A tryptophan on a β-strand is the landmark of this site on a DUF1653 domain-containing protein from Clostridia. A 75-residue minibinder gathers several side chains around its broad indole ring. All structures here are modeled, so every effect on binding is a prediction, not a measurement.

Target sequence: MSKTILDGARMGSRAELHDALAAAFSLPTHYGRNLDALWDCLTEQREGTEVILTSPEAMPEALFAPLAALFLDLARTGCGWRFSVESPTARPGRYRHFKGGEYECLGLALHSETLAPMVVYRALYGSGGLWVRPAAMWAEQVNTAEGPRPRFLRLEDSDA

Starting binder: PPPPPALIFVLNHFGGRTDVLYVGRAVDDEDDDDGPAIKVVAAYSESGEPVSFSSEDEEEVRAIVDEYLRRRRRR

Folding the sequences together gives this model.
Amino acid sequence: MSKTILDGARMGSRAELHDALAAAFSLPTHYGRNLDALWDCLTEQREGTEVILTSPEAMPEALFAPLAALFLDLARTGCGWRFSVESPTARPGRYRHFKGGEYECLGLALHSETLAPMVVYRALYGSGGLWVRPAAMWAEQVNTAEGPRPRFLRLEDSDA
Amino acid sequence: PPPPPALIFVLNHFGGRTDVLYVGRAVDDEDDDDGPAIKVVAAYSESGEPVSFSSEDEEEVRAIVDEYLRRRRRR
């Protein structure tokens, strides 16, 4: 399956978003630079690809959510489109919260109503409940007595 | 008091081939100045089949999932 990578960290304005889309999909120079035009371009004489958008939490919600809705709709056309989101700050694995608790991040999901990117994670202590929070909040630095720390620090797996 | 909002999520597994719909409730945690958290209470497959489930919330959770799937089909 071919893949198309969109870097949300470089899609922070409408101009940047459409520049990235035009480059990633080789859109024509007369591309109308709006989501209706994007839909038309991606559904005309084109096989679907897997679209992976990285760092959605770096994008304004007003830009990310409508774009995500478009790609989710494309995935429902049955033409081979798939859409997923990822973030380097929320790679699956084990993390330590700045207050000491350990968690397993399962990855990113999208809120069903707002499409906000959310991290799904599990406590590795106590009864081990499953939790969700906004990806932007997951990725934040927090101020501690020892200076700035990531809210969640990914732990390197031990070879032991 | 009104019930906390319930959330349905699509977890994109590697390559986007399998999605799980998580349903969660916002939790008021006064000792957590770390911001709000949402506790997952159920999980469903994209077709609407339960993967895991809390019996305390079954009827409410099912209604939320059914409504989400209806809205998604209308798009």
């Amino acid at each position: 399956m071919s893949k198309t990578i969109l870097d949300g960290a470089r899609m922070g304005s409408r101009a940047e978003l459409h520049d990235a889309l035009a480059a990633a999909f080789s859109l024509p120079t007369h591309y109308g630079r709006n989501l209706d035009a994007l839909w038309d371009c991606l559904t005309e004489q084109r096989e679907g690809t897997e679209v992976i958008l990285t760092s959605p939490e770096a994008m304004p919600e007003a830009l990310f959510a409508p774009l995500a809705a478009l790609f989710l709709d494309l995935a429902r056309t049955g033409c081979g489109w798939r859409f997923s989101v990822e973030s380097p700050t929320a790679r699956p694995g084990r993390y330590r919260h700045f207050k000491g608790g350990e968690y397993e991040c399962l990855g990113l999901a999208l809120h069903s109503e707002t499409l906000a990117p959310m991290v799904v994670y599990r406590a590795l202590y106590g009864s081990g409940g499953l939790w969700v929070r906004p990806a932007a909040m997951w990725a934040e630095q927090v101020n501690t007595a020892e200076g700035p720390r990531p809210r969640f620090l990914r732990l390197e797996d031990s070879d032991a | 008091p009104p019930p906390p909002p319930a959330l349905i999520f699509v977890l994109n597994h590697f390559g986007g081939r399998t999605d799980v719909l998580y349903v969660g409730r916002a939790v008021d945690d006064e000792d957590d100045d770390d911001g709000p958290a949402i506790k997952v209470v159920a999980a469903y497959s994209e077709s609407g089949e339960p993967v895991s489930f809390s019996s305390e919330d079954e009827e409410e959770v099912r209604a939320i999932v059914d409504e989400y799937l209806r809205r998604r089909r209308r798009r």

That tryptophan is target W131, initially contacted by binder V27, A37, K39 and V40. The binder's third strand forms backbone hydrogen bonds with target L130 and V132, and its first strand with target L110 and S112. An acidic binder loop meets target K99, R133 and R151.

## Round 1: position 35

Replacing G with A at position 35, in a binder loop, leaves the score about level. Glycine only grazes target M137, and alanine finds no steady partner. Binder D34 loses its salt bridge to target R133 without evident cost. The starting design remains the running best.

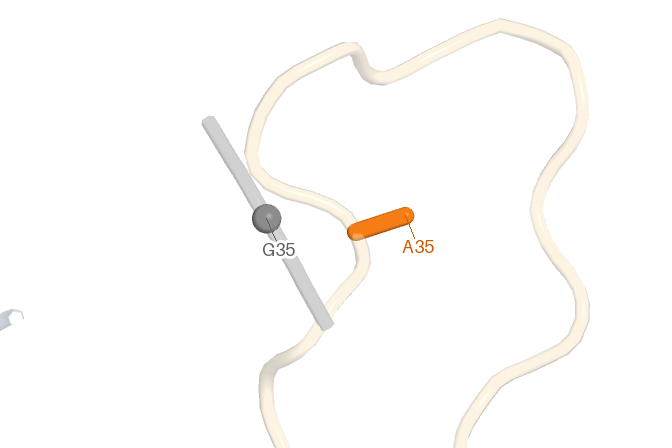
G to A at position 35, with the old binder overlaid on the new pose; close-ups show old side chains gray, new ones orange and target residues blue, though none is near enough here. In every panel, a dashed line is a polar contact in that particular model; the text follows the consensus of the predictions, so the two can differ.

## Round 2: positions 8, 36 and 39

Three replacements come together: I to N at position 8, P to V at 36 and K to Y at 39. The variant is far inferior by the score and cannot be placed reliably on the target. Previously, strand residues I8 and K39 lay against target S112 and W131, respectively. Losing that packing, or the loop proline's rigidity, could be responsible.

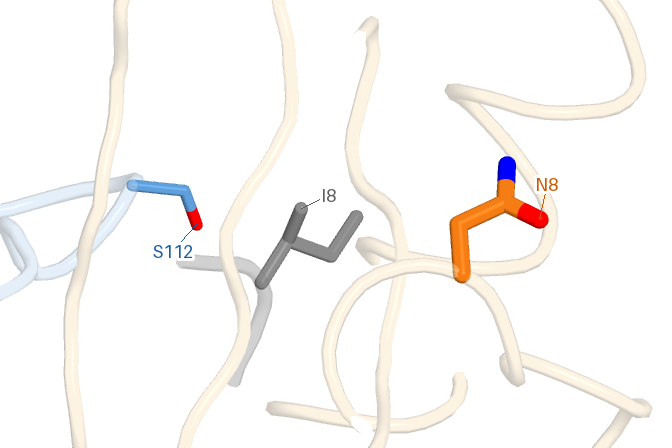
I to N at position 8 beside target S112, with the variant overlaid on the earlier pose.

## Round 3: position 38

I to Y at position 38, in the third strand, is superior by the score and becomes the running best. Tyrosine keeps the backbone bond and packing with target V132 and also reaches target M118, suggesting that the ring covers more nonpolar surface. Binder F14 gains contacts with target L106 and G107.

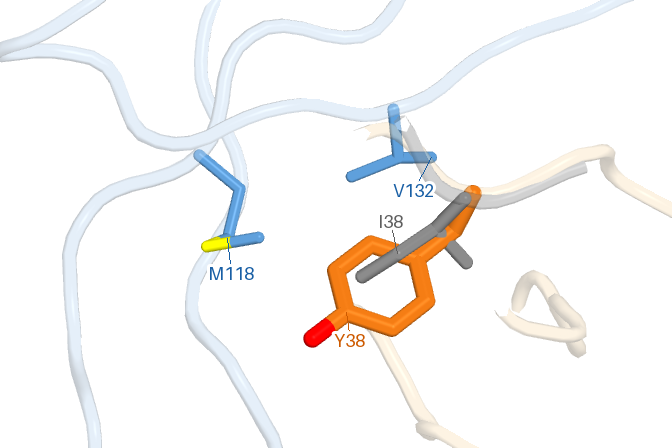
I to Y at position 38, with target M118 and V132.

## Round 4: position 17

The score hardly moves with R to D at loop position 17, which is not kept. Arginine has a backbone-mediated hydrogen bond with target R82 but brings like charges together. Aspartate removes both features and scarcely meets R82, so the effects may cancel.

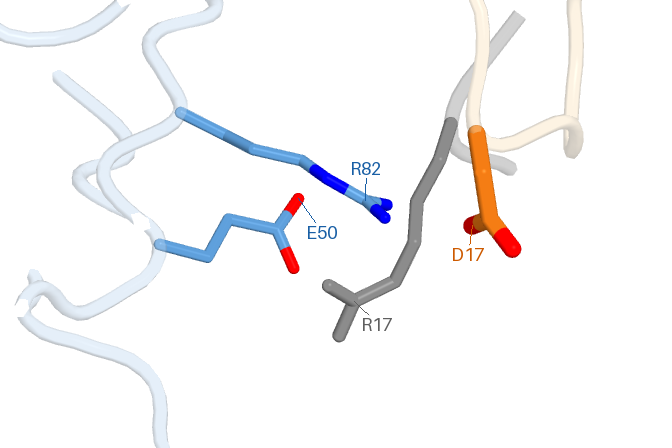
R to D at position 17, with target E50 and R82.

## Round 5: positions 9, 11 and 17

F to Y at position 9, L to F at 11 and R to A at 17 roughly tie with the running best, which stands. In its model, first-strand F9 and L11 supply the backbone bonds to target S112 and L110. Y9 instead rests on target H111, F11 skims target L108 and A109, and A17 has no steady contact. These losses do not explain the tie.

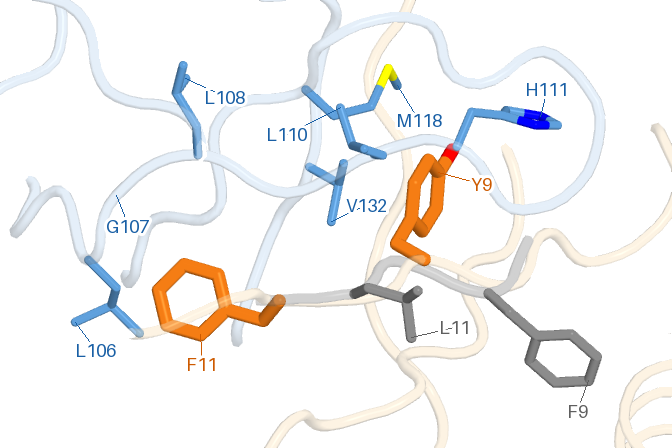
F to Y at position 9 and L to F at 11, with target residues including L108, L110 and H111.

## Round 6: position 38

Y to W at position 38 makes little difference to the score. Tryptophan retains the backbone bond to target V132 and contact with target M118, while trading packing against V132 for target P134. Either aromatic ring seems to suit this patch, and tyrosine stays.

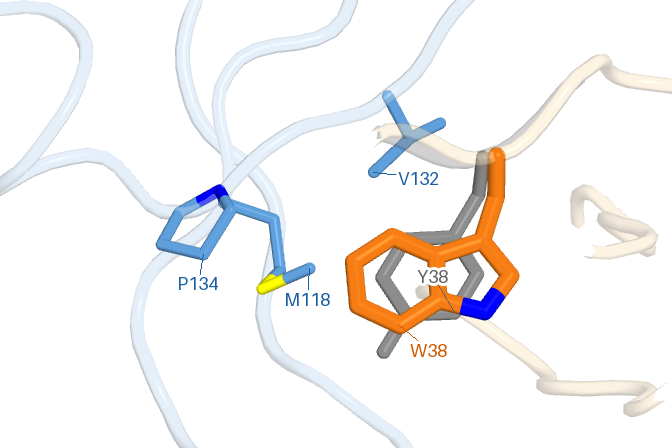
Y to W at position 38, with target M118, V132 and P134.

## Round 7: position 37

With A to F at position 37, in the third strand, the score is essentially unchanged. Phenylalanine lies against target W131 and R133, which alanine only brushes in this comparison. Added contact need not improve predicted binding, and the replacement is dropped.

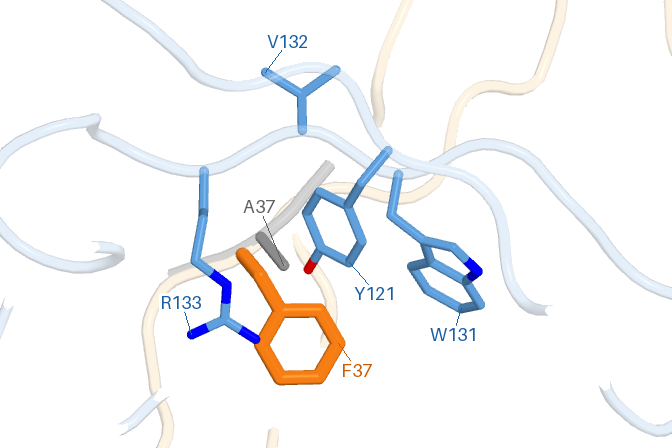
A to F at position 37, with target Y121, W131, V132 and R133.

## Round 8: positions 34, 36 and 40

Combining D to L at position 34, P to N at 36 and V to L at 40 gives a design inferior by the score. Loop residue D34 had salt bridges with target R133 and R151 and a hydrogen bond to target H97; leucine offers only packing against target W131. Positions 36 and 40 keep their partners, so the lost polar network is a likely cause, though it is not isolated.

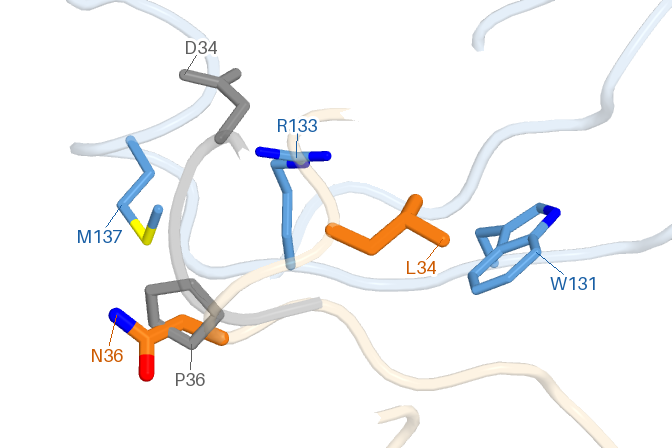
D to L at position 34 and P to N at 36, the old binder overlaid on the new pose, with target W131, R133 and M137.

## Round 9: positions 11 and 12

L to M at position 11 and N to Y at 12 are together superior by the score, and both carry forward. Where leucine had a backbone bond to target L110, flexible methionine spreads across target L106, G107, L108 and V120. In the adjoining loop, tyrosine replaces a glancing contact with packing against target L72 and L110. The pair probably buries more hydrophobic surface, even though binder F14 leaves target L106 and G107.

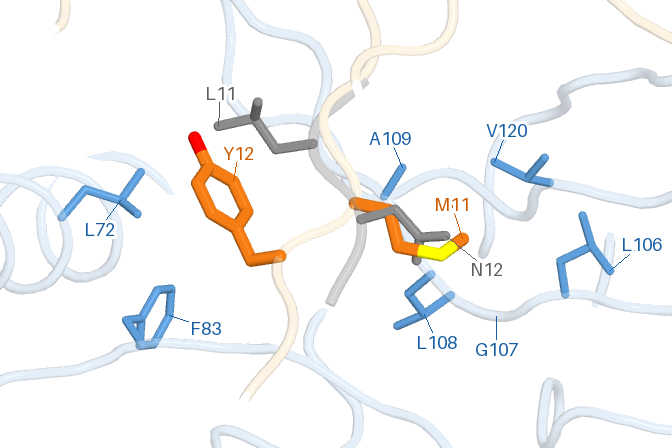
L to M at position 11 and N to Y at 12, with target residues including L72, L106, L108 and V120.

## Round 10: positions 7, 8 and 32

Next come L to A at position 7, I to K at 8 and D to E at 32. By the score, the result is inferior. None of the new residues holds a steady contact, and the pose shifts. Binder M11 takes over I8's bonds to target S112, while binder F9 loses target H111, M118 and V132. A slipped first strand may account for the decline.

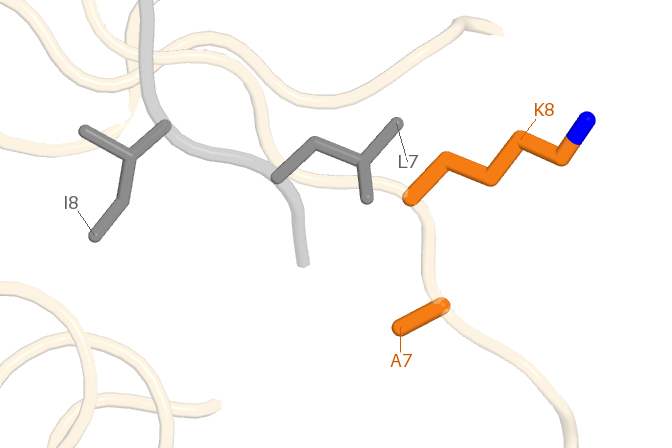
I to K at position 8 and L to A at 7, the old binder overlaid on the new pose, with no target residue in range.

## Round 11: positions 28, 30 and 37

D to P at position 28, E to P at 30 and A to I at 37 yield a new running best, superior by the score. In the loop, position 28 still lacks a steady contact, but P30 now meets target W131. I37 adds that tryptophan to alanine's contact with target R133. Binder D29 gains a salt bridge to R133, and binder D31 a hydrogen bond to target Y103. The prolines may help organize the loop, but no single replacement can take the credit.

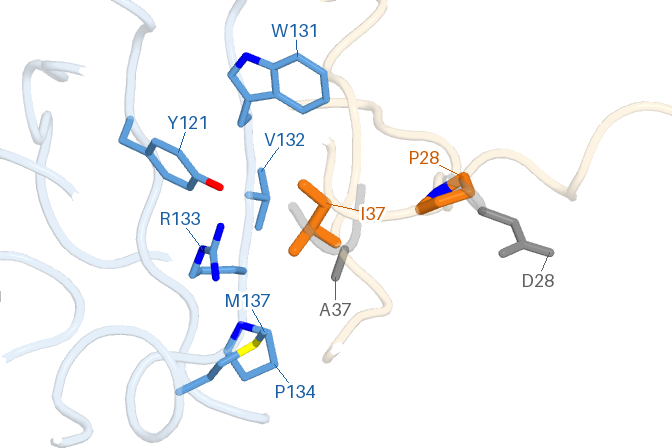
A to I at position 37 and D to P at 28, with target residues including W131 and R133.

## Round 12: position 40

V to W at position 40, in the third strand, is far inferior by the score. The backbone bond and packing with target L130 survive, but contact with target W131 goes, as does binder Y38's packing against target V132. The indole is plausibly too bulky to let the strand sit closely.

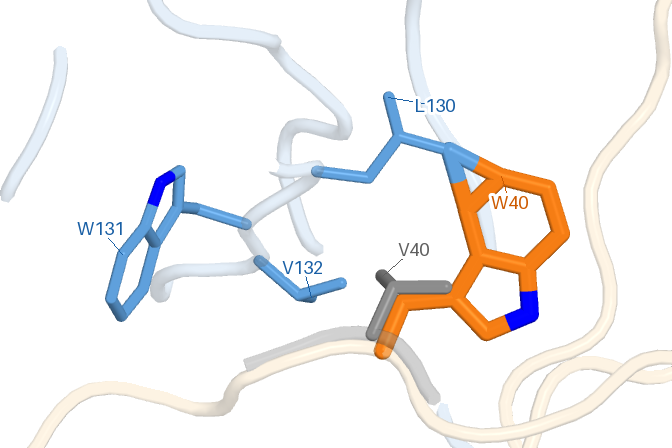
V to W at position 40, with target L130, W131 and V132.

## Round 13: positions 9 and 75

Pairing F to Y at position 9 with R to Q at 75 makes the design far inferior by the score. Y9 keeps target H111, M118 and V132, yet binder M11 loses target L106, G107 and L108. Terminal Q75 gives up both packing and charge repulsion with target R76. Tyrosine was tolerated in round 5, so any penalty from its hydroxyl would depend on the surrounding sequence.

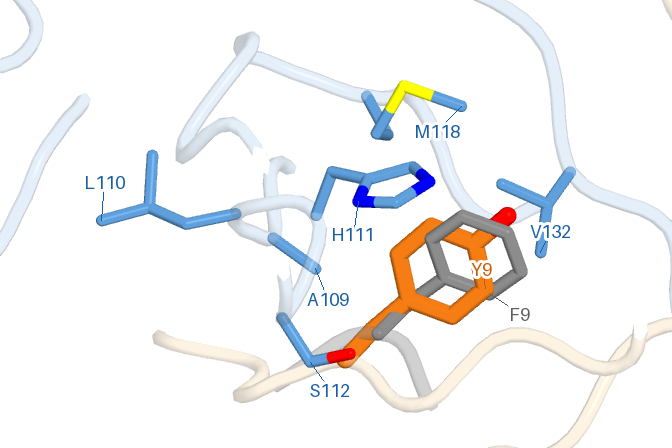
F to Y at position 9, with target residues including H111, M118 and V132.

## Round 14: position 20

V to I at position 20 is on a par with the running best and is not adopted. Neither side chain on this second-strand site steadily touches the target, which fits the indifference to an extra carbon.

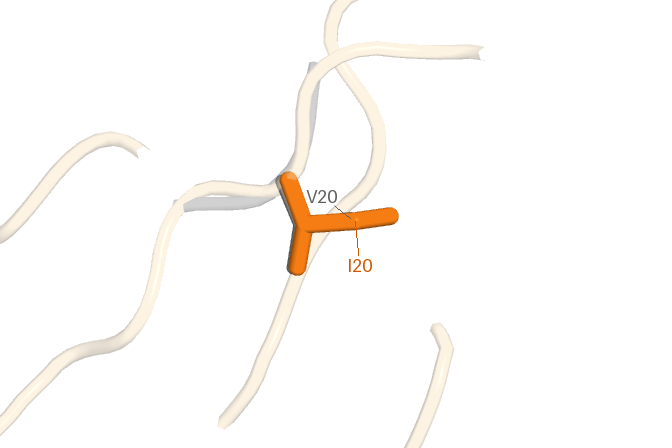
V to I at position 20, with no target residue near enough to draw.

## Round 15: positions 11, 12 and 13

M to P at position 11, Y to F at 12 and H to R at 13 prove inferior by the score. Proline loses methionine's broad packing and only skims target L108 and A109. F12 leaves target L72 but gains other contacts, including a backbone bond to target L108, while position 13 offers little before or after. Proline, generally a poor strand residue, is a reasonable but unproven suspect.

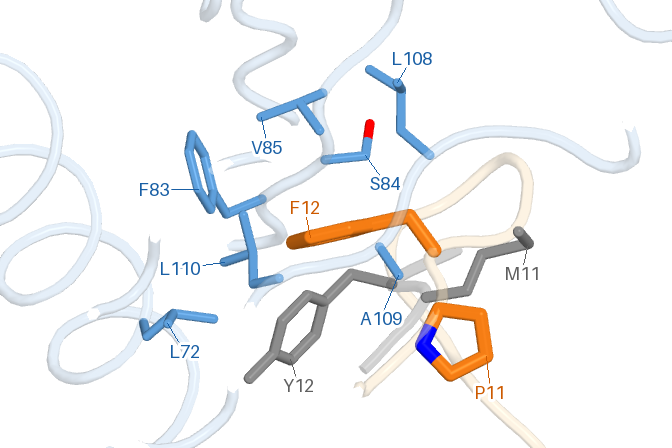
Y to F at position 12 and M to P at 11, with target residues including L72, S84, L108 and L110.

## Round 16: position 67

Little changes in the score with E to D at position 67, in the binder's helix. The charge is conserved, and neither residue engages the target. Glutamate stays.

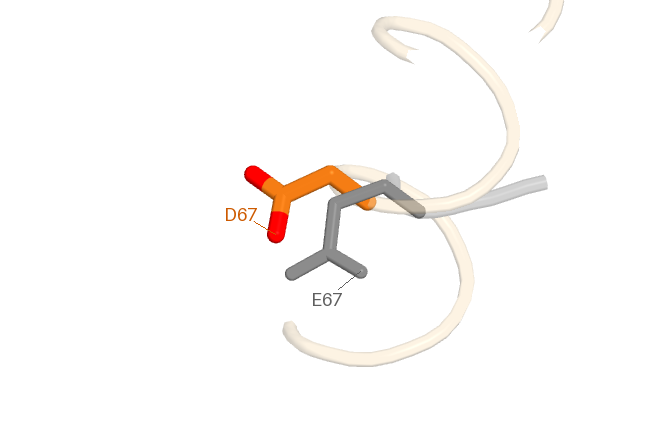
E to D at position 67, with no target residue close enough to show.

## Round 17: position 7

L to K at position 7, in the first strand, scores about the same and is not retained. Lysine exchanges a faint contact with target H111 for a salt bridge with target E113. The cost of shedding water, or binder P30's lost contact with target W131, may offset the gain.

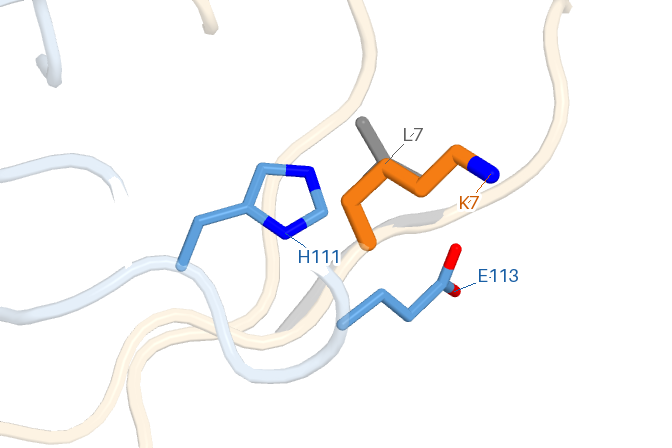
L to K at position 7, with target H111 and E113.

## What the target wants

The overall best is the design from round 11, far superior to the start by the score and with a confidently predicted interface. Its new residues are M11, Y12, P28, P30, I37 and Y38.

Final binder: PPPPPALIFVMYHFGGRTDVLYVGRAVPDPDDDDGPIYKVVAAYSESGEPVSFSSEDEEEVRAIVDEYLRRRRRR

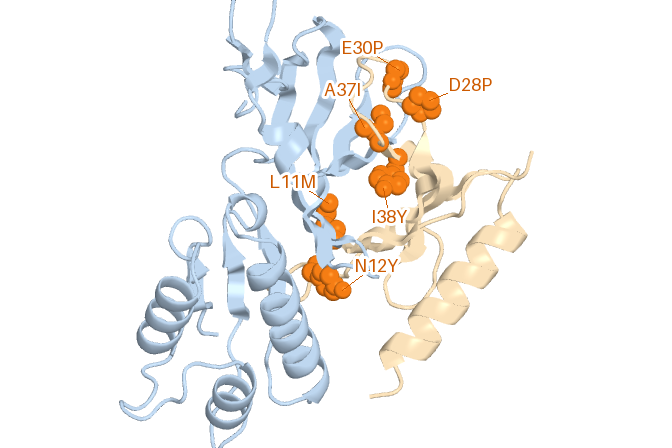
The whole final complex, with the target pale blue, the binder pale orange and side chains that differ from the start as orange spheres.

The predictions favor two paired strands: binder I8 and V10 bond to the backbone of target S112 and L110, and binder Y38 and V40 to that of target V132 and L130. Around them, they favor hydrophobic cover, with phenylalanine at binder position 9, methionine and tyrosine together at 11 and 12, and a large aromatic at 38 reaching target M118. Target W131 appears well served by binder P30, I37 and a compact V40, while binder aspartates at 29, 32 and 34 complement target R133 and R151.

The clearest thing to avoid is tryptophan at binder position 40. On the weaker evidence of combined replacements, the predictions also disfavor polar residues at 8, proline at 11, loss of the acid at 34, and tyrosine at 9 together with glutamine at 75.